# Substitutions in a minibinder against YlbF

The binder covers a largely helical surface of YlbF, a cell fate regulator of the YheA/YmcA/DUF963 family from Eubacteriaceae. This surface mixes methionines and other hydrophobic side chains with polar ones, notably glutamines. The 93-residue minibinder meets it with four helices.

Target sequence: MKNIYDEAHNLAQAIKESPEGQRFREAQDRLKASPDSERMAKDFFAKQMMVQTRQMMGQELSQEEIADFNIQATAVMGNPDVAQYIQAQMAFITIYQDVLKIVNDAAGIDMDFFGNAGA

Starting binder: SSSDYAEFLRQASSEELDALLAAQESFLDDARDPRSVRDRPFVQQYAKIFKAQAGDDDDDDDDELLKQAVAMATQGASNAANVILEVRRERRQ

Co-folded model of the target and the binder:
């Protein structure tokens, strides 16, 4: 008989030992060692989350908001520590999404019932 | 910290937070195929930003620009979901 929480801890350990998990942790450490880079990343992520959430709510961004976001995005992409963090997080998120799909498939969740495909 | 975004979320009802979390999670699932999310306004905006940084003469594959834009959007949605979960957890305490 399997204990799902024991298996979750085993999965968490496997993730920590994975190349993607290690690269993400290393990128976090490098970012935290540079206070200016860390502040730049935090400011960008807060704006990014706000922009994406407001647009998911159907709101339009003002011209000033778009220009401000473009300036922050440019600075972030030019900062090696922040850019490396973004890339490492993306690789890690891909693993997380793969795990979620395995769990959802095992639970028998059929996304078509929720109208994903439309008509 | 993400104080501006978290403060925004704290003004939302629990039902609104649940709906926002579901929207972020649905985007993350759909984004596994970048073409399924290419029409989202923020994905298109990221693609414009990446194209401008590549230069006007760059004949980049539109699929590569889309992948980069979706990667950025995926990070944003994942971070947003984590903040939503944290705000929701705060309310239960």
């Amino acid at each position: 008989m399997k204990n799902i929480y024991d298996e979750a801890h085993n999965l968490a350990q496997a993730i920590k030992e994975s190349p993607e998990g290690q690269r993400f942790r290393e990128a976090q450490d490098r970012l935290k060692a540079s206070p200016d880079s860390e502040r730049m990343a935090k400011d960008f992520f807060a704006k990014q989350m706000m922009v994406q959430t407001r647009q998911m709510m159907g709101q339009e961004l003002s011209q000033e908001e778009i220009a401000d976001f473009n300036i922050q995005a440019t600075a972030v992409m030019g900062n090696p520590d922040v850019a490396q963090y973004i890339q490492a997080q993306m690789a890690f998120i891909t693993i997380y999404q793969d795990v979620l799909k395995i769990v959802n498939d095992a639970a028998g969740i059929d996304m078509d019932f929720f109208g994903n495909a439309g008509a | 910290s993400s104080s501006d975004y978290a403060e925004f979320l704290r003004q939302a009802s629990s039902e609104e937070l649940d709906a926002l979390l579901a929207a972020q999670e649905s985007f993350l699932d759909d984004a596994r195929d970048p073409r399924s999310v290419r029409d989202r306004p923020f994905v298109q905006q990221y693609a414009k930003i990446f194209k401008a940084q590549a230069g006007d003469d760059d004949d980049d594959d539109d699929d590569e620009l889309l992948k980069q834009a979706v990667a950025m959007a995926t990070q944003g949605a994942s971070n947003a979901a984590n903040v939503i979960l944290e705000v929701r957890r705060e309310r239960r305490q």

All structures are computed, and every statement about binding is a prediction from a modeled interface, not a measurement. Each variant is built on, and compared with, the reference: the best design so far, initially the starting binder. Substitutions always refer to the binder.

## Y46F

Y46F is predicted to leave binding about unchanged. In helix 3, the tyrosine hydrogen-bonds to target Q52 and packs against Q52 and F69. Phenylalanine loses the bond but keeps F69 and rests on target Q48, suggesting that the hydroxyl is dispensable. The reference stays.

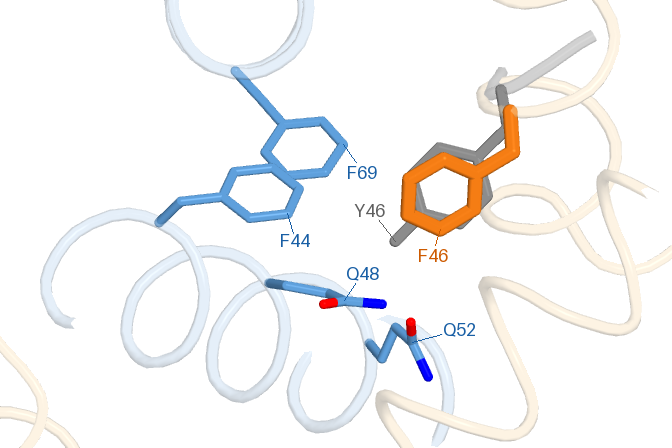
Y46F near target Q48, Q52 and F69, with the old side chain gray, the new one orange and target residues blue. The close-ups each come from a single predicted structure, whose polar contacts are dashed; some don't hold up in repeat predictions, and the text doesn't count them.

## I49R

With I49R, predicted binding is much the same. This helix 3 position trades packing on target N70 for contact with A73 and a hydrogen bond to T74. The new interactions may only offset the lost one, and the substitution is not kept.

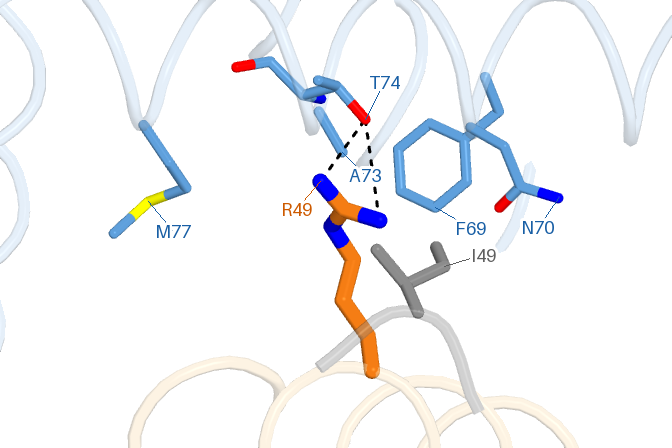
I49R with target N70, A73 and T74.

## Q75T/A77S

The helix 4 pair Q75T/A77S is predicted to improve binding and becomes the reference. Glutamine 75 lies against target F45, I86 and Q89 and hydrogen-bonds to Q89, whereas threonine keeps only the Q89 packing. At position 77, alanine grazes target Q52, while serine hydrogen-bonds to it. Binder R32 also gains a bond to the target Q97 backbone. The serine hydroxyl and the compact threonine could each contribute, but this variant cannot separate them.

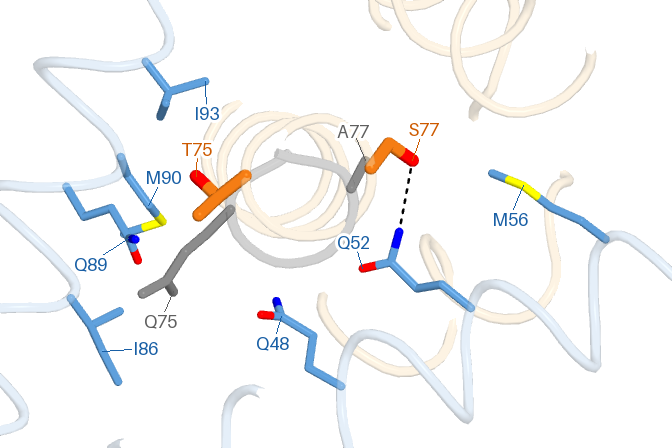
Q75T/A77S with target Q52, I86 and Q89.

## Y5F/G76N

Y5F/G76N makes little difference to predicted binding and is set aside. In helix 1, phenylalanine preserves the tyrosine's packing on target M49, M50 and T53 but loses its hydrogen bond to T53. In helix 4, asparagine replaces a glycine that hardly meets the target, contacting Q48 and bonding to Q52. Backbone hydrogen bonds from binder F42 and M72 disappear, so gains and losses may cancel.

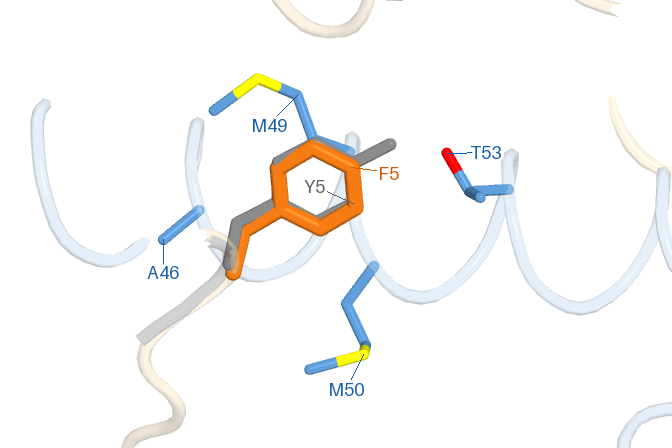
Y5F with target M49, M50 and T53.

## D18S

D18S is predicted to impair binding severely and is discarded. Neither side chain at this helix 2 position makes a steady target contact. Yet the pose shifts, separating binder Q53 from target M77 and binder R32 from target Q97. Direct contacts do not explain why; the aspartate may support the binder's own structure.

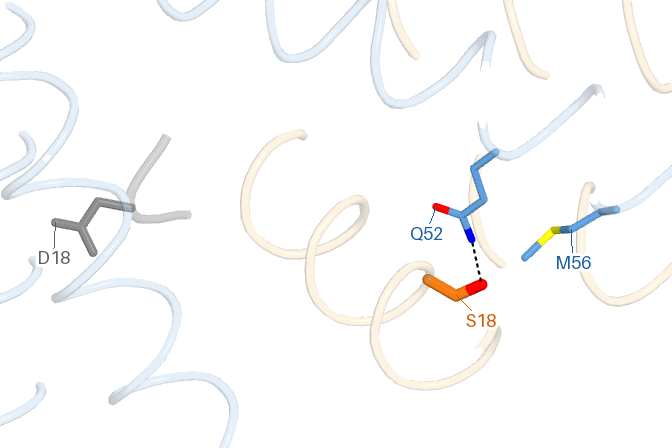
D18S, with the old binder laid onto the new pose and target Q52 and M56 drawn.

## Y5W

The Y5W variant is predicted to bind more weakly and is dropped. Tryptophan still covers target M49, M50 and T53, but the hydrogen bond to T53 goes, and nearby binder F8 loses target M50. Since phenylalanine also lacks that bond and is tolerated alongside G76N, the larger ring is the likelier problem.

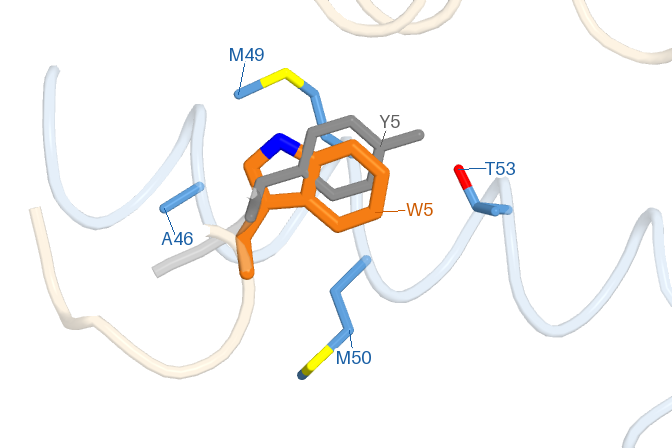
Y5W with target M49, M50 and T53.

## Y46R

Y46R is predicted to impair binding, so tyrosine stays. Arginine retains the hydrogen bond to target Q52 and contact with F69, but loses the Q52 packing and a bond that the reference tyrosine makes to target Q48. Binder F42 also loses its backbone bond to target Q55. A flexible, charged chain appears to replace the ring poorly.

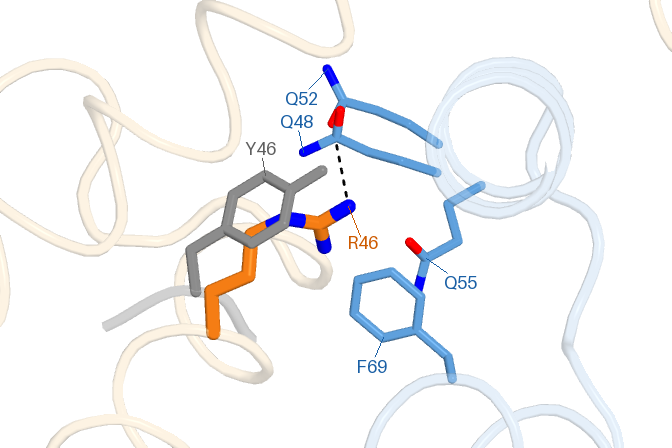
Y46R with target Q48, Q52, Q55 and F69.

## F42T

Weaker binding is predicted for F42T, which is not adopted. The helix 3 phenylalanine spreads over target Q52, Q55 and M56. Threonine still hydrogen-bonds to Q55 but packs only on Q52, and probably covers too little of this patch.

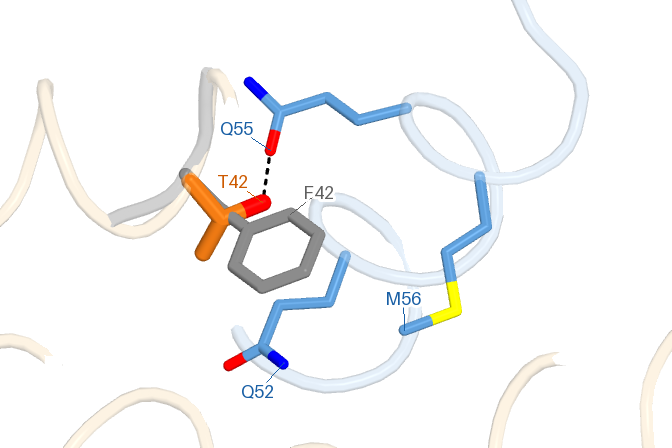
F42T with target Q52, Q55 and M56.

## Y5V

Y5V is predicted to weaken binding, leaving the reference in place. Valine touches target A46, M49 and M50 but loses both packing and hydrogen bonding with T53. Taken with the other variants here, this suggests that a single aromatic ring has the appropriate reach.

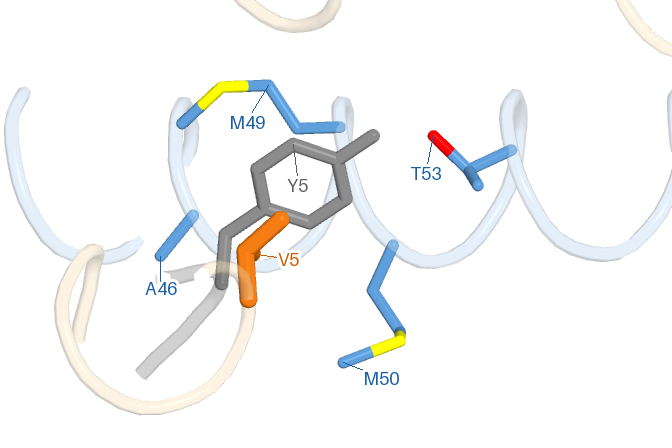
Y5V with target A46, M49, M50 and T53.

## M72F

The M72F variant is predicted to bind more tightly and becomes the reference. In helix 4, methionine sits against target F44, I86 and M90, with a backbone hydrogen bond to Q48. Phenylalanine keeps all of these and adds packing on Q48; its rigid ring plausibly fills this hydrophobic site better. Elsewhere, binder A23, I49 and T74 gain contacts with target M56, F69 and I93, respectively, although the bonds from binder R32 to target Q97 and binder Y46 to target Q48 are lost.

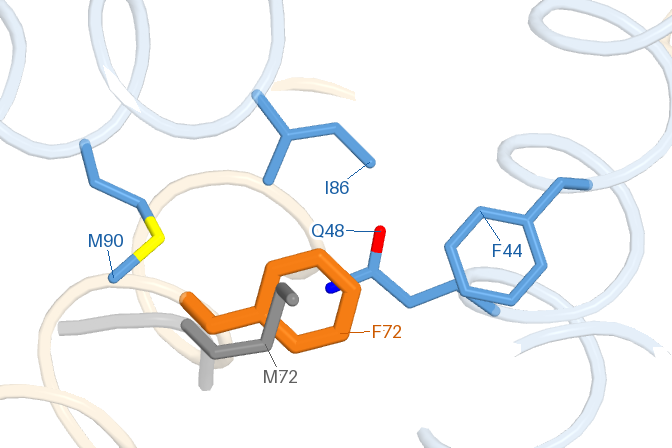
M72F with target F44, Q48, I86 and M90.

## F42P/F50Y

Together, F42P/F50Y are predicted to impair binding, and neither is kept. Proline holds on to target Q52 but loses the packing on Q55 and M56 and the backbone bond to Q55. Also in helix 3, tyrosine 50 retains target M77 but loses M90. New polar interactions elsewhere apparently do not compensate. Either substitution could be responsible, though the loss at position 42 resembles that with threonine.

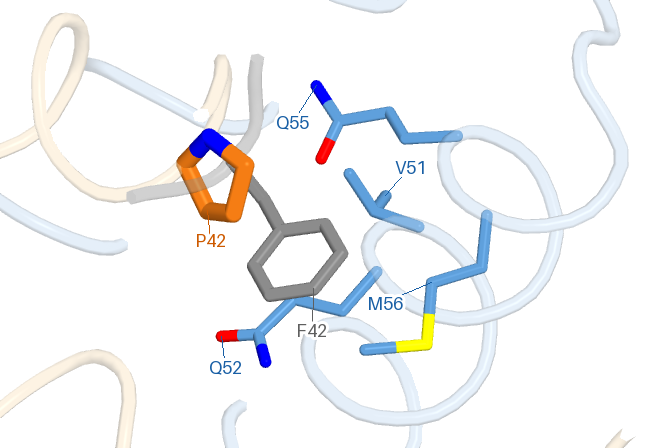
F42P with target Q52, Q55 and M56.

## Y46Q

Y46Q is predicted to bind more weakly than the reference, which stands. Glutamine hydrogen-bonds to both target Q48 and Q52 and still touches F69, but no longer packs on Q52. With phenylalanine tolerated and both arginine and glutamine disfavored, the ring seems to matter more than hydrogen bonding.

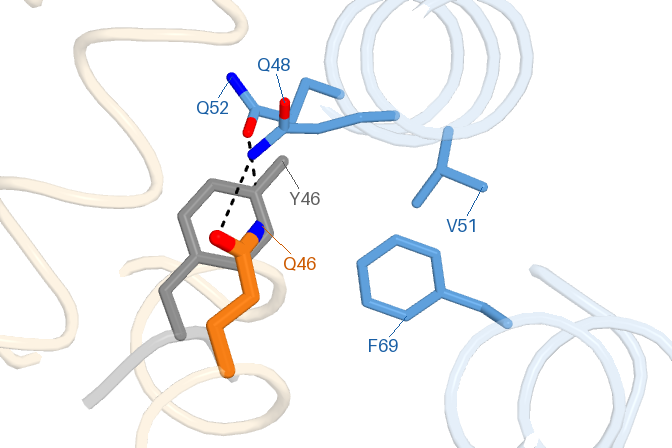
Y46Q with target Q48, Q52 and F69.

## R32K/T75Q

R32K/T75Q is predicted to impair binding and is not carried forward. In helix 2, lysine gives up the arginine's contact with target K101 and only brushes Q97 and N104. Restoring glutamine at position 75 adds a hydrogen bond to target Q48 and keeps Q89, but loses the packing that threonine now makes on M90 and I93. This fits a preference for threonine without isolating it.

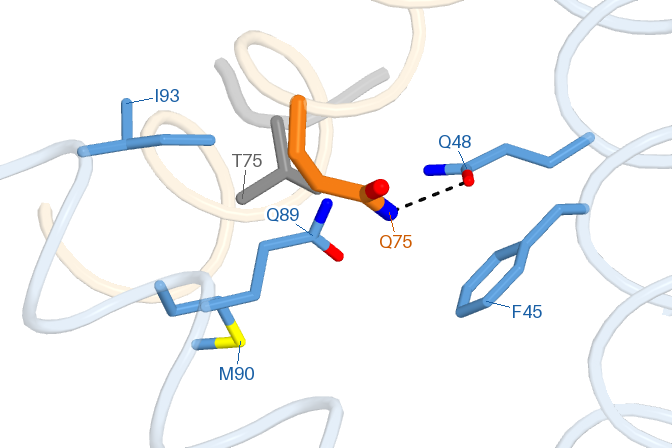
T75Q with target Q48, Q89, M90 and I93.

## G76K

Much weaker binding is predicted for G76K, so glycine remains. Glycine lies at the edge of contact with target Q48, M49 and Q52, whereas lysine reaches F45. Binder A23, I49 and F50 lose target M56, N70 and M77, respectively. Given that asparagine is tolerated alongside Y5F, the lysine's length or charge may disturb how the helices seat.

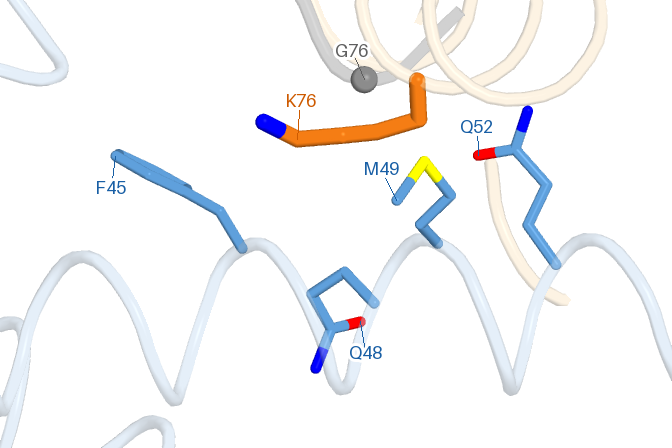
G76K with target F45, Q48, M49 and Q52.

## R32D

R32D has no clear effect on predicted binding and is not retained. Arginine rests against target K101, and aspartate forms a salt bridge with it. The charges now complement each other, but such pairs often contribute little when water competes for them.

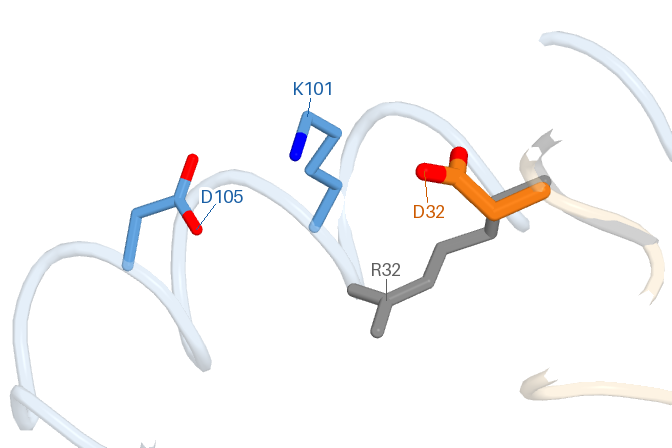
R32D with target K101 and D105.

## T75F

T75F is predicted to impair binding sharply and is dropped. Phenylalanine keeps target Q89 and M90, loses I93, and adds F45, Y85 and I86. The broader contact does not account for the outcome; one possibility is that the ring is too bulky for helix 4 to settle well.

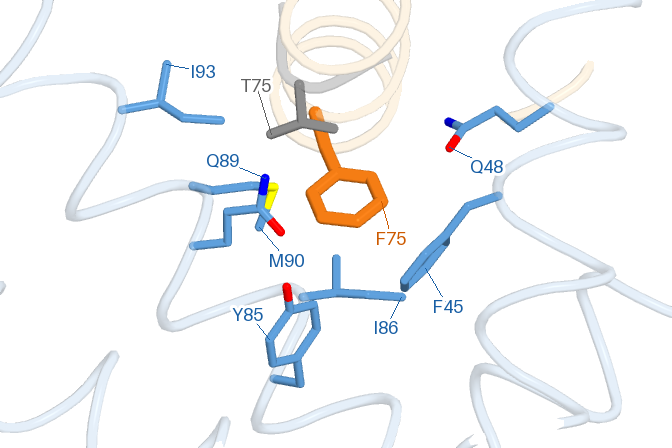
T75F with target F45, Y85, I86, Q89, M90 and I93.

## The final design

The best design overall carries M72F/Q75T/A77S. It is predicted to bind much more tightly than the starting binder, and its interface is modeled with confidence.

Final binder: SSSDYAEFLRQASSEELDALLAAQESFLDDARDPRSVRDRPFVQQYAKIFKAQAGDDDDDDDDELLKQAVAFATTGSSNAANVILEVRRERRQ

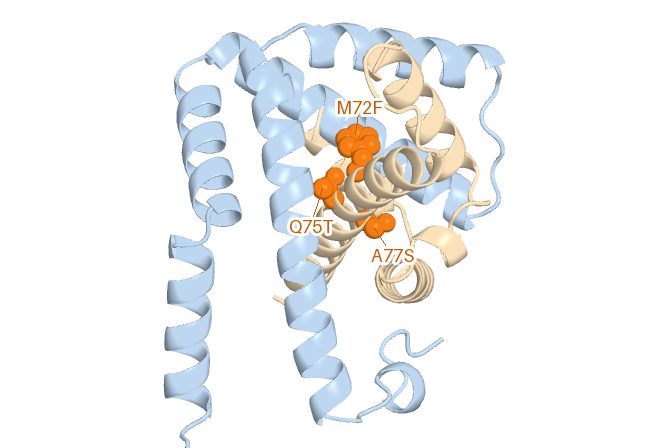
The final complex, with the target pale blue, the binder pale orange and side chains that differ from the start as orange spheres.

## What the target wants from a binder

The predictions favor aromatic rings at four binder positions. F72 sits among target F44, Q48, I86 and M90, and F42 covers target Q52, Q55 and M56. Position 46 presents a single ring to target F69, and position 5 presents one to target M49, M50 and T53; neither appears to need its hydroxyl.

Beside F72, the predictions favor compact residues: binder T75 against target Q89, M90 and I93, paired with S77 bonding to target Q52, and glycine or possibly asparagine at position 76. Binder positions 32 and 49 look more permissive, and D18 is worth preserving despite lacking a steady target contact.

The modeled results argue against phenylalanine at 75, lysine at 76, tryptophan or valine at 5, and smaller or flexible polar replacements for the rings at 42 and 46. An added hydrogen bond or salt bridge alone is no assurance of tighter predicted binding.